The starting design is a 91-residue minibinder set against XapR, a DNA-binding transcriptional activator from Escherichia coli. Every structure and outcome here is a computer prediction, with nothing measured at the bench.

Target: MPGSGEWRQNHRTGFTSLRLHESAFLVAMPEEHHLSSFSTVPLEALRDEYFVTMPPVYTDWDFLQRVCQQVGFSPVVIREVNEPQTVLAMVSMGIGITLIADSYAQMNWPGVIFRPLKQRIPADLYCL

Starting binder: MITQPEGTKIFVKIFGLEVLNRLSDETLMKIASRFMKFVKENPEVVKEDVLEINEKLAKGRNLEKMSEEELEEYFEELMEALEELAKKKNQ

Computed backbone of the complex, before any changes:
Amino acid sequence: MPGSGEWRQNHRTGFTSLRLHESAFLVAMPEEHHLSSFSTVPLEALRDEYFVTMPPVYTDWDFLQRVCQQVGFSPVVIREVNEPQTVLAMVSMGIGITLIADSYAQMNWPGVIFRPLKQRIPADLYCL
Amino acid sequence: MITQPEGTKIFVKIFGLEVLNRLSDETLMKIASRFMKFVKENPEVVKEDVLEINEKLAKGRNLEKMSEEELEEYFEELMEALEELAKKKNQ
């Protein structure tokens, strides 16, 4: 990695210069959801769930659909909403679940719990 | 007893995904949260009860042709019937 001082001073952060983060998608579900009994949720366990999603600017849902198809199911989307807070509000109300980057789990969202997936799915677009 | 995942499946079965996608976010959240609360609070009401009442209420109607206002009225009729059933089961 060309991390010498001359590299730092002359470059603005761009896609190719970003370090890979250990970001992963989590399952967001309502409190007391049956999947909450898993400490790590097998991806195939989501096969019968309804999903609330966001536009591609927030979540690459096409990528997530392909990953789900590799384990034998196509996620059924009940609703696409425009903002992450609206997604999590709908999840808290039991409308559905979602797959969301782990950074959102750092915020305290009442009525929502987050669980890792057994299959780690990278949330960084550049790692795919 | 209707579990939370069963409640979501029943809710989707009542309206259908196309109809649910026509509702505003506010309306969808209002009716879904009220339905989910009802099923959680009334464990004596089972899936078959909800589907039977909905089938009778939907007879001769096409929810896909209803406006958002008409869908809200339909939901209110459904909840009134379900709440009446729950009261009878608790007597």
């Amino acid at each position: 990695m060309p991390g010498s001082g001359e590299w730092r001073q002359n470059h603005r952060t761009g896609f190719t210069s970003l370090r890979l983060h250990e970001s992963a998608f989590l399952v967001a579900m309502p409190e007391e959801h049956h999947l909450s009994s898993f400490s790590t949720v097998p991806l195939e366990a989501l096969r019968d769930e309804y999903f609330v999603t966001m536009p591609p600017v927030y979540t690459d849902w096409d990528f997530l659909q392909r990953v789900c198809q590799q384990v034998g199911f196509s996620p059924v989307v009940i609703r696409e909403v425009n903002e992450p807070q609206t997604v999590l509000a709908m999840v808290s109300m039991g409308i559905g679940i979602t797959l969301i980057a782990d950074s959102y789990a750092q915020m305290n969202w009442p009525g929502v719990i987050f669980r890792p997936l057994k299959q780690r799915i990278p949330a960084d677009l550049y790692c795919l | 007893m209707i579990t939370q995942p069963e409640g979501t499946k029943i809710f989707v079965k009542i309206f259908g995904l196309e109809v649910l996608n026509r509702l505003s976010d506010e309306t969808l959240m209002k009716i879904a949260s009220r339905f989910m609360k009802f099923v959680k609070e009334n464990p004596e009401v089972v899936k078959e009860d909800v589907l039977e009442i909905n089938e009778k209420l939907a007879k001769g109607r096409n929810l896909e042709k209803m406006s958002e206002e008409e869908l809200e009225e339909y939901f209110e009729e459904l909840m009134e019937a379900l709440e009446e059933l729950a009261k009878k089961k608790n007597q």

The binder's first helix lies along the target's His33, His34 and Tyr50. Its second helix and the following loop meet target Ile78 and hydrogen-bond through their backbone to Arg79. Its third helix covers a nonpolar patch of target Met90, Met93 and Ile95, with salt bridges from binder Asp25 to target Arg79 and binder Lys40 to target Glu32. Each step mutates the incumbent, the best binder so far.

## Step 1: positions 5 and 20

What comes of alanine in place of Pro5 in helix 1 and isoleucine in place of Leu20 in helix 2?

Prediction: A gain, making this the incumbent. Ile20 keeps leucine's contacts with target Ile78 and Arg79. Ala5 only grazes target His34, where proline rested, and binder Gln4 trades its hydrogen bonds for contact with target Pro30. Alanine may favor the helix, but the contacts offer no clear explanation.

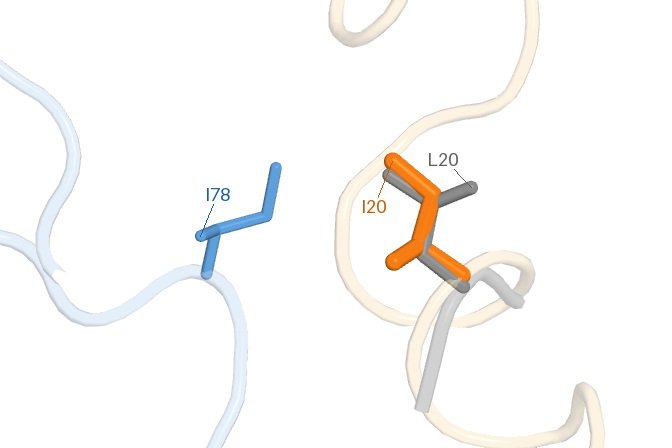
Isoleucine in place of Leu20 beside target Ile78, with the old side chain gray, the new one orange and target residues blue. Dashes in these pictures mark polar contacts in a single prediction; some don't hold up in repeat predictions, and the text doesn't count them.

## Step 2: positions 23, 32 and 33

How about methionine in place of the loop's Leu23, plus serine in place of Ala32 and glutamine in place of Ser33 in helix 3?

Prediction: A loss. Met23 retains the backbone bond to target Arg79, but Gln33 gives up serine's contact with target Met93. Ser32 brings a hydroxyl to target Ile95, probably a poorer match than alanine's methyl.

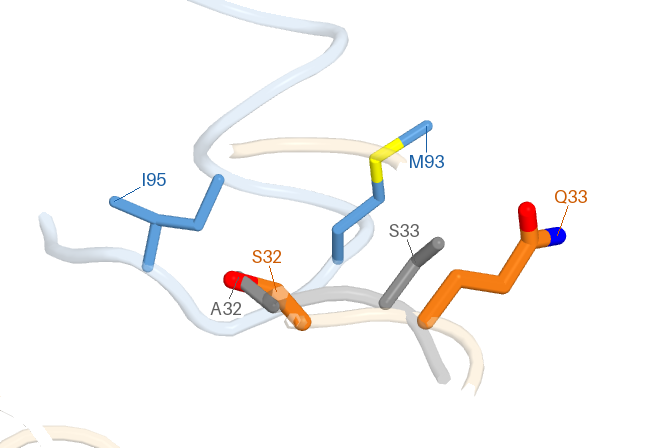
Serine at 32 and glutamine at 33, with target Met93 and Ile95.

## Step 3: positions 4 and 12

Does helix 1 benefit from asparagine in place of Gln4 and methionine in place of Val12?

Prediction: No, the loss is large. The shorter Asn4 scarcely reaches target Pro30. Met12 keeps valine's partners, target Tyr50 and Ile78, but binder Ile20 slips off Ile78, perhaps displaced by the longer chain.

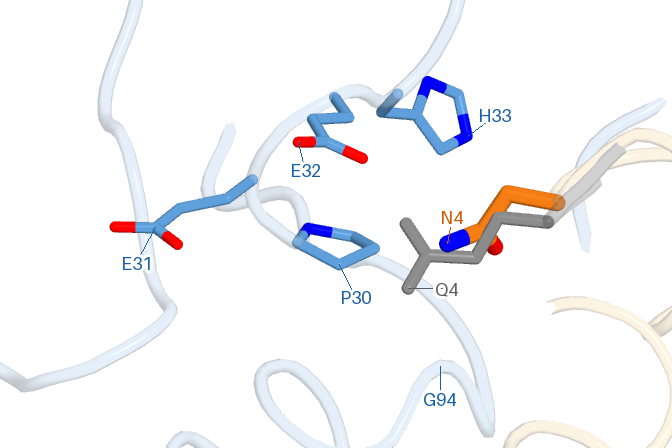
Asparagine at 4, near target Pro30, Glu31 and Gly94.

## Step 4: positions 12 and 33

What about tryptophan in place of Val12 and methionine in place of Ser33?

Prediction: The design suffers a large loss. Met33 meets target Met93, as serine does. Trp12 leaves target Tyr50 and spreads across Ile78, Arg79, Met90 and Ile95. Binder Ile20 again loses Ile78, suggesting crowding.

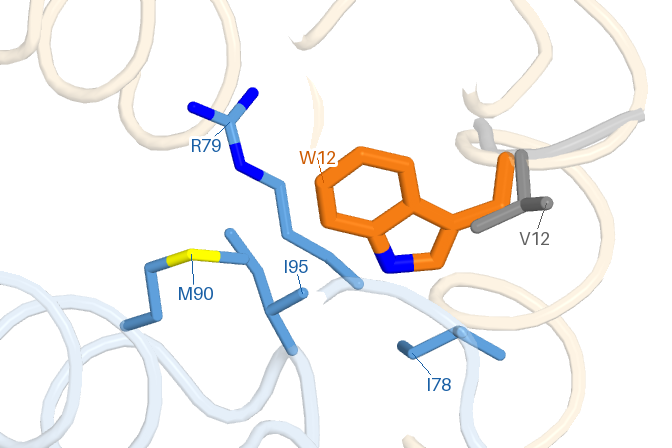
Tryptophan at 12 with target Ile78, Arg79, Met90 and Ile95, the old binder overlaid on the new pose.

## Step 5: positions 17, 25 and 36

What follows from isoleucine in place of Leu17 in helix 2, with serine in place of Asp25 and phenylalanine in place of Met36 in helix 3?

Prediction: A gain, and all three carry forward. Ile17 stays against target Ile78, while Ser25 replaces the salt bridge to target Arg79 with a hydrogen bond. Phe36 settles onto target Met93 and Gly94, which methionine only skimmed. Covering that surface with a flat ring plausibly helps, though the mutations' effects cannot be separated.

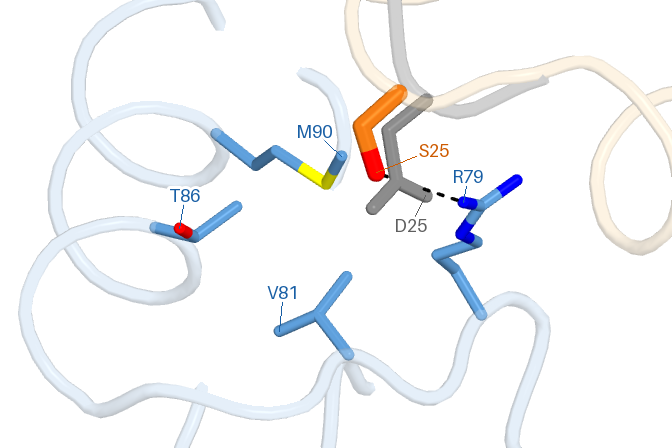
Serine at 25, with target Arg79 and Met90.

## Step 6: positions 20, 21 and 25

Can the binder take tryptophan in place of Ile20, tyrosine in place of Asn21 and isoleucine in place of Ser25?

Prediction: A large loss, with no reliable docked arrangement. All three original residues hydrogen-bond to target Arg79. Isoleucine lacks serine's hydroxyl, and two big rings may not fit nearby.

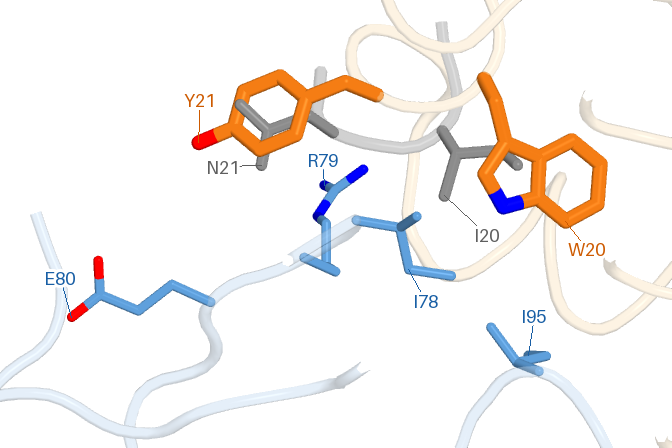
Tryptophan at 20 and tyrosine at 21, with target Ile78 and Arg79.

## Step 7: positions 23, 24 and 29

What happens with alanine in place of Leu23 and valine in place of Ser24 in the loop, plus glutamine in place of Met29 in helix 3?

Prediction: This brings a large loss. The loop's contacts with target Arg79 are unchanged. Met29 lies against target Met90 and Met93, whereas Gln29 holds only Met90; a polar amide probably suits this greasy patch less well.

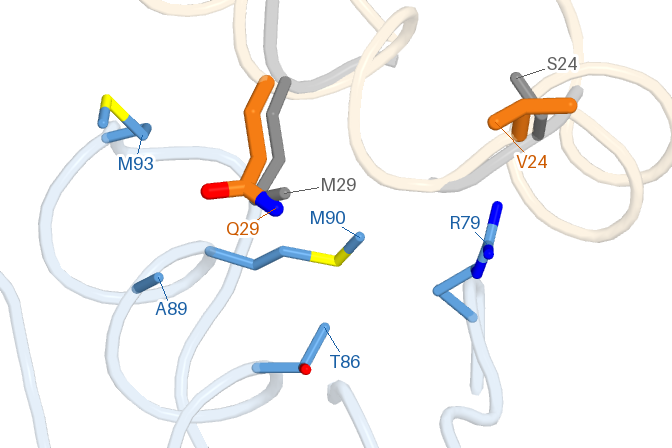
Glutamine at 29 and valine at 24, with target Arg79, Met90 and Met93.

## Step 8: positions 22 and 23

How do isoleucine in place of Arg22, ending helix 2, and proline in place of Leu23 fare?

Prediction: The loss is large, and the binder's placement becomes uncertain. Arg22 only brushes target Arg79, but Leu23 bonds to it through the backbone. Proline restricts backbone shape and may distort that meeting point.

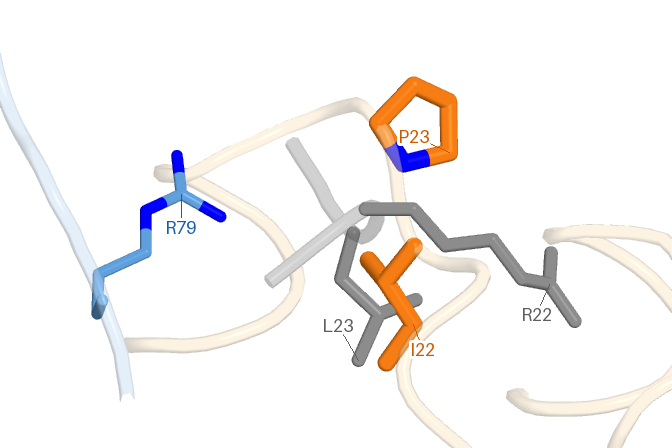
Isoleucine at 22 and proline at 23 near target Arg79, the variant overlaid on the earlier pose.

## Step 9: positions 22, 32 and 36

What of phenylalanine in place of Arg22, threonine in place of Ala32 and valine in place of Phe36?

Prediction: A large loss results. Phe22 finds no lasting partner. Thr32 touches target Met93 as well as Ile95, but Val36 loses target Gly94 and hardly reaches Met93, apparently too short to replace the ring.

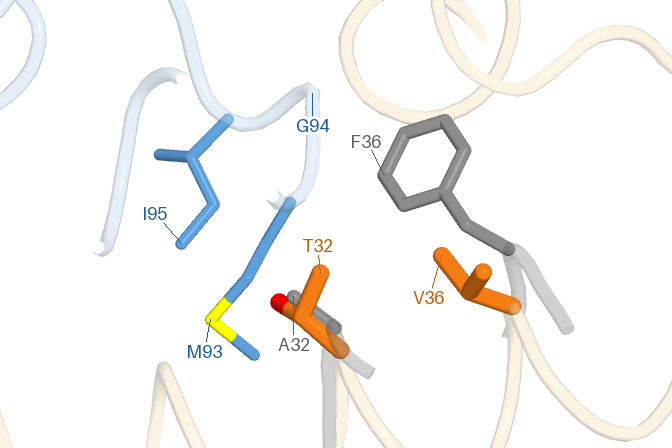
Threonine at 32 and valine at 36, with target Met93, Gly94 and Ile95.

## Step 10: positions 5, 23 and 36

Do serine in place of Ala5, methionine in place of Leu23 and tyrosine in place of Phe36 help?

Prediction: They produce a large loss. Ser5 adds a hydrogen bond to target Glu49, and Met23 keeps the Arg79 bond. Tyr36 bonds to the backbone of target Gly94 but leaves Met93. The new bonds may not repay the lost nonpolar contact.

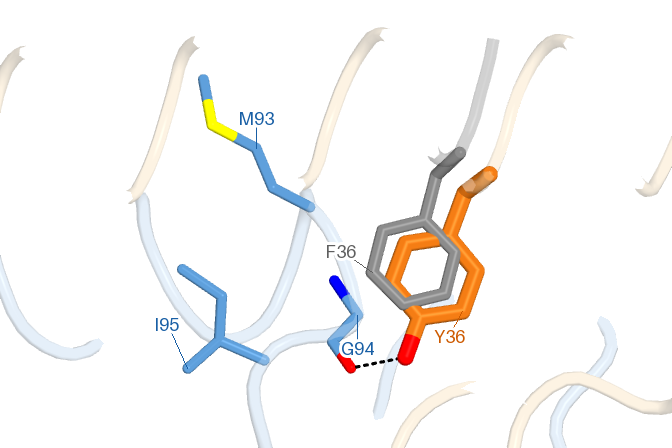
Tyrosine at 36, with target Met93, Gly94 and Ile95.

## Step 11: positions 12 and 21

Where do alanine in place of Val12 and leucine in place of Asn21 lead?

Prediction: To a large loss, without a dependable pose. Alanine offers target Tyr50 less surface than valine does, and leucine puts a nonpolar group where Asn21's backbone meets charged target Arg79. Either could contribute.

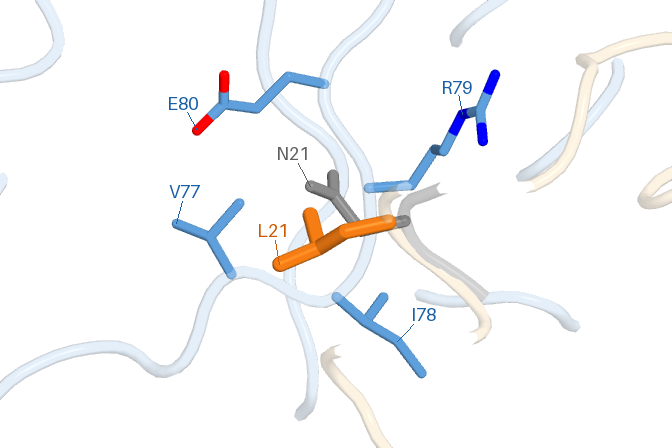
Leucine at 21, with target Ile78, Arg79 and Glu80.

## Step 12: positions 9, 20 and 21

How does the binder do with leucine in place of Lys9 in helix 1, valine in place of Ile20 and tryptophan in place of Asn21?

Prediction: It takes a large loss. Leu9 rests on target Tyr50, which lysine only grazes, and Val20 preserves isoleucine's contacts. Trp21 keeps its backbone bond and covers target Val77 through Glu80. The added contacts leave the outcome unexplained.

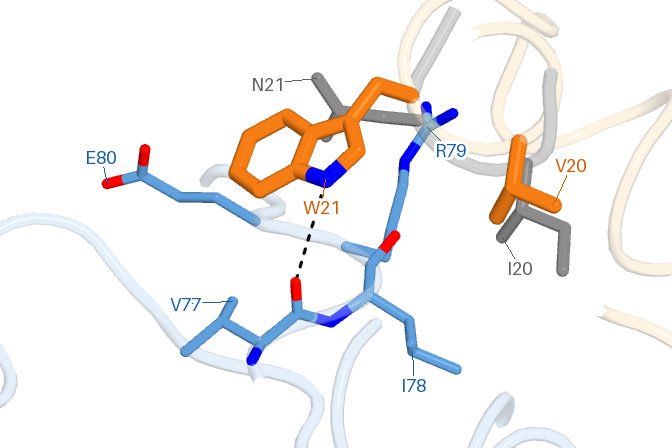
Tryptophan at 21 and valine at 20, along target Val77 to Glu80.

## Step 13: positions 21 and 28

What about phenylalanine in place of Asn21, with isoleucine in place of Leu28 in helix 3?

Prediction: A large loss, and no trustworthy pose. Leu28 nestles among target Arg79, Met90 and Ile95, where isoleucine's earlier branching may fit poorly. The hydrophobic ring at 21 is equally suspect.

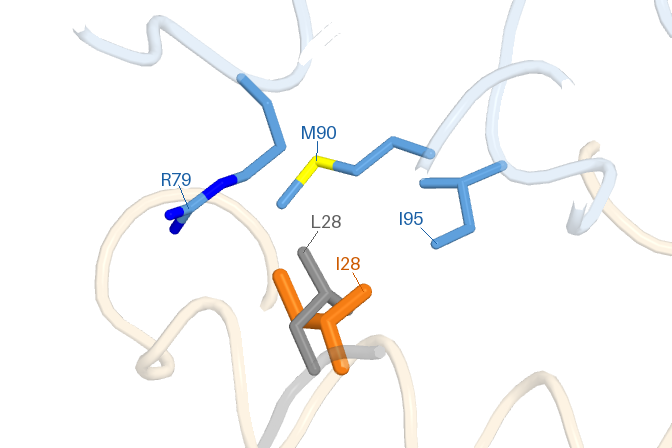
Isoleucine at 28, with target Arg79, Met90 and Ile95.

## Step 14: positions 5 and 21

What changes with glutamate in place of Ala5 and lysine in place of Asn21?

Prediction: The pair yields a gain and a new incumbent. Glu5 lies against target His34 and hydrogen-bonds to it, where alanine hardly reached. Lys21 exchanges the backbone bond to target Arg79 for contact with Ile78. Lysine may suit this spot by offering a nonpolar stem while its charged tip stays in water.

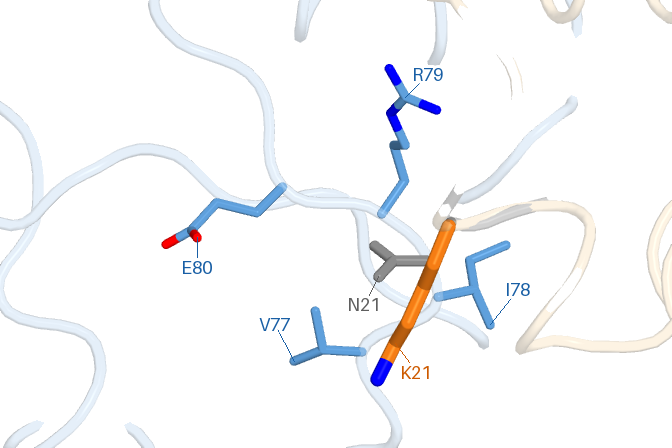
Lysine at 21, with target Ile78, Arg79 and Glu80.

## Step 15: positions 32 and 36

How does helix 3 respond to aspartate in place of Ala32 and tyrosine in place of Phe36?

Prediction: With a loss. Asp32 sets a charge against nonpolar target Ile95, which is probably costly, and Tyr36 drops phenylalanine's contacts with target Met93 and Gly94. Binder Gln4 forms new backbone-directed hydrogen bonds, apparently too little to compensate.

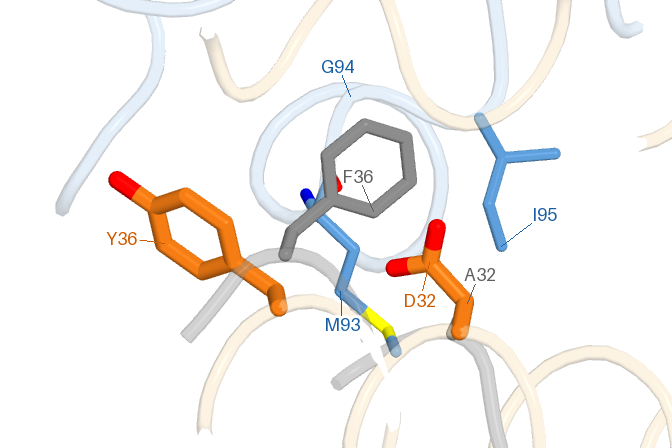
Aspartate at 32 and tyrosine at 36, with target Met93, Gly94 and Ile95.

## Step 16: positions 9, 20 and 29

What comes of arginine in place of Lys9, threonine in place of Ile20 and glutamate in place of Met29?

Prediction: The outcome is a large loss. Arg9 gains a hydrogen bond to the backbone of target Asp48, and Thr20 touches target Ile78 while keeping the Arg79 bond. Glu29 holds target Met93 but loses Met90; as with glutamine, polarity here is a likely liability.

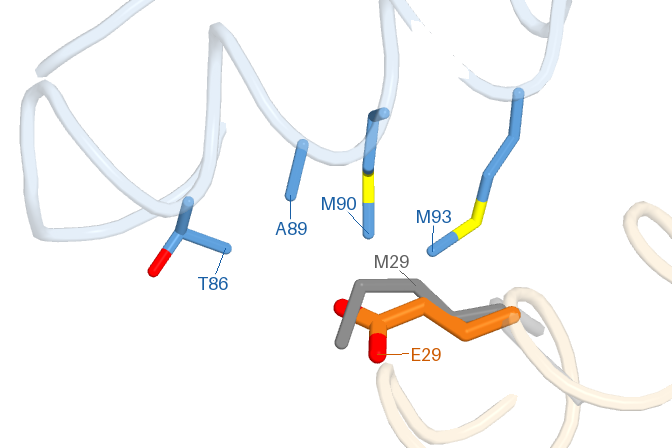
Glutamate at 29, with target Met90 and Met93.

## What this target wants

The best design comes from step 14, a large predicted gain over the start with a confidently modelled interface. It carries Glu5, Ile17, Ile20, Lys21, Ser25 and Phe36.

Final binder: MITQEEGTKIFVKIFGIEVIKRLSSETLMKIASRFFKFVKENPEVVKEDVLEINEKLAKGRNLEKMSEEELEEYFEELMEALEELAKKKNQ

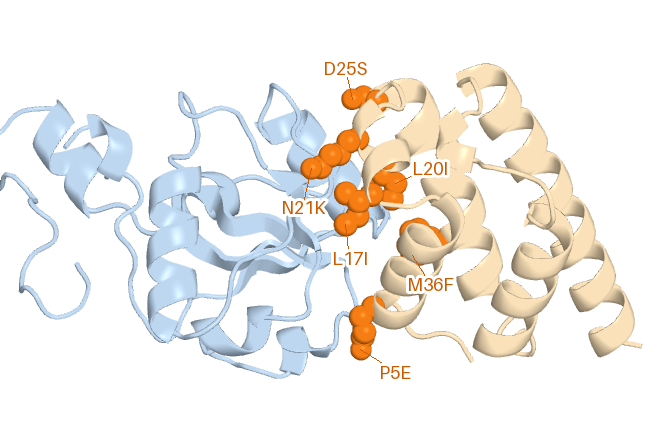
The final complex, with the target pale blue, the binder pale orange and side chains that differ from the start as orange spheres.

Every step combines mutations, so preferences at single positions are inferences. The predictions favor nonpolar cover for the target's Met90, Met93, Gly94 and Ile95, supplied by binder Leu28, Met29, a small Ala32 and an aromatic Phe36. Around target Ile78 and Arg79, they favor isoleucines at binder positions 17 and 20, lysine at 21, and hydrogen bonds from Ser25 and the backbones of 20 and 23. In binder helix 1, Gln4 meets target Pro30, Glu5 provides a polar partner for His34, and compact Thr8 and Val12 rest on Tyr50.

The predictions argue against polar replacements at binder positions 29 and 32, tyrosine or valine at 36, resizing Val12, hydrophobic residues at 21 and proline at 23. Extra contacts alone are a poor guide to predicted binding here.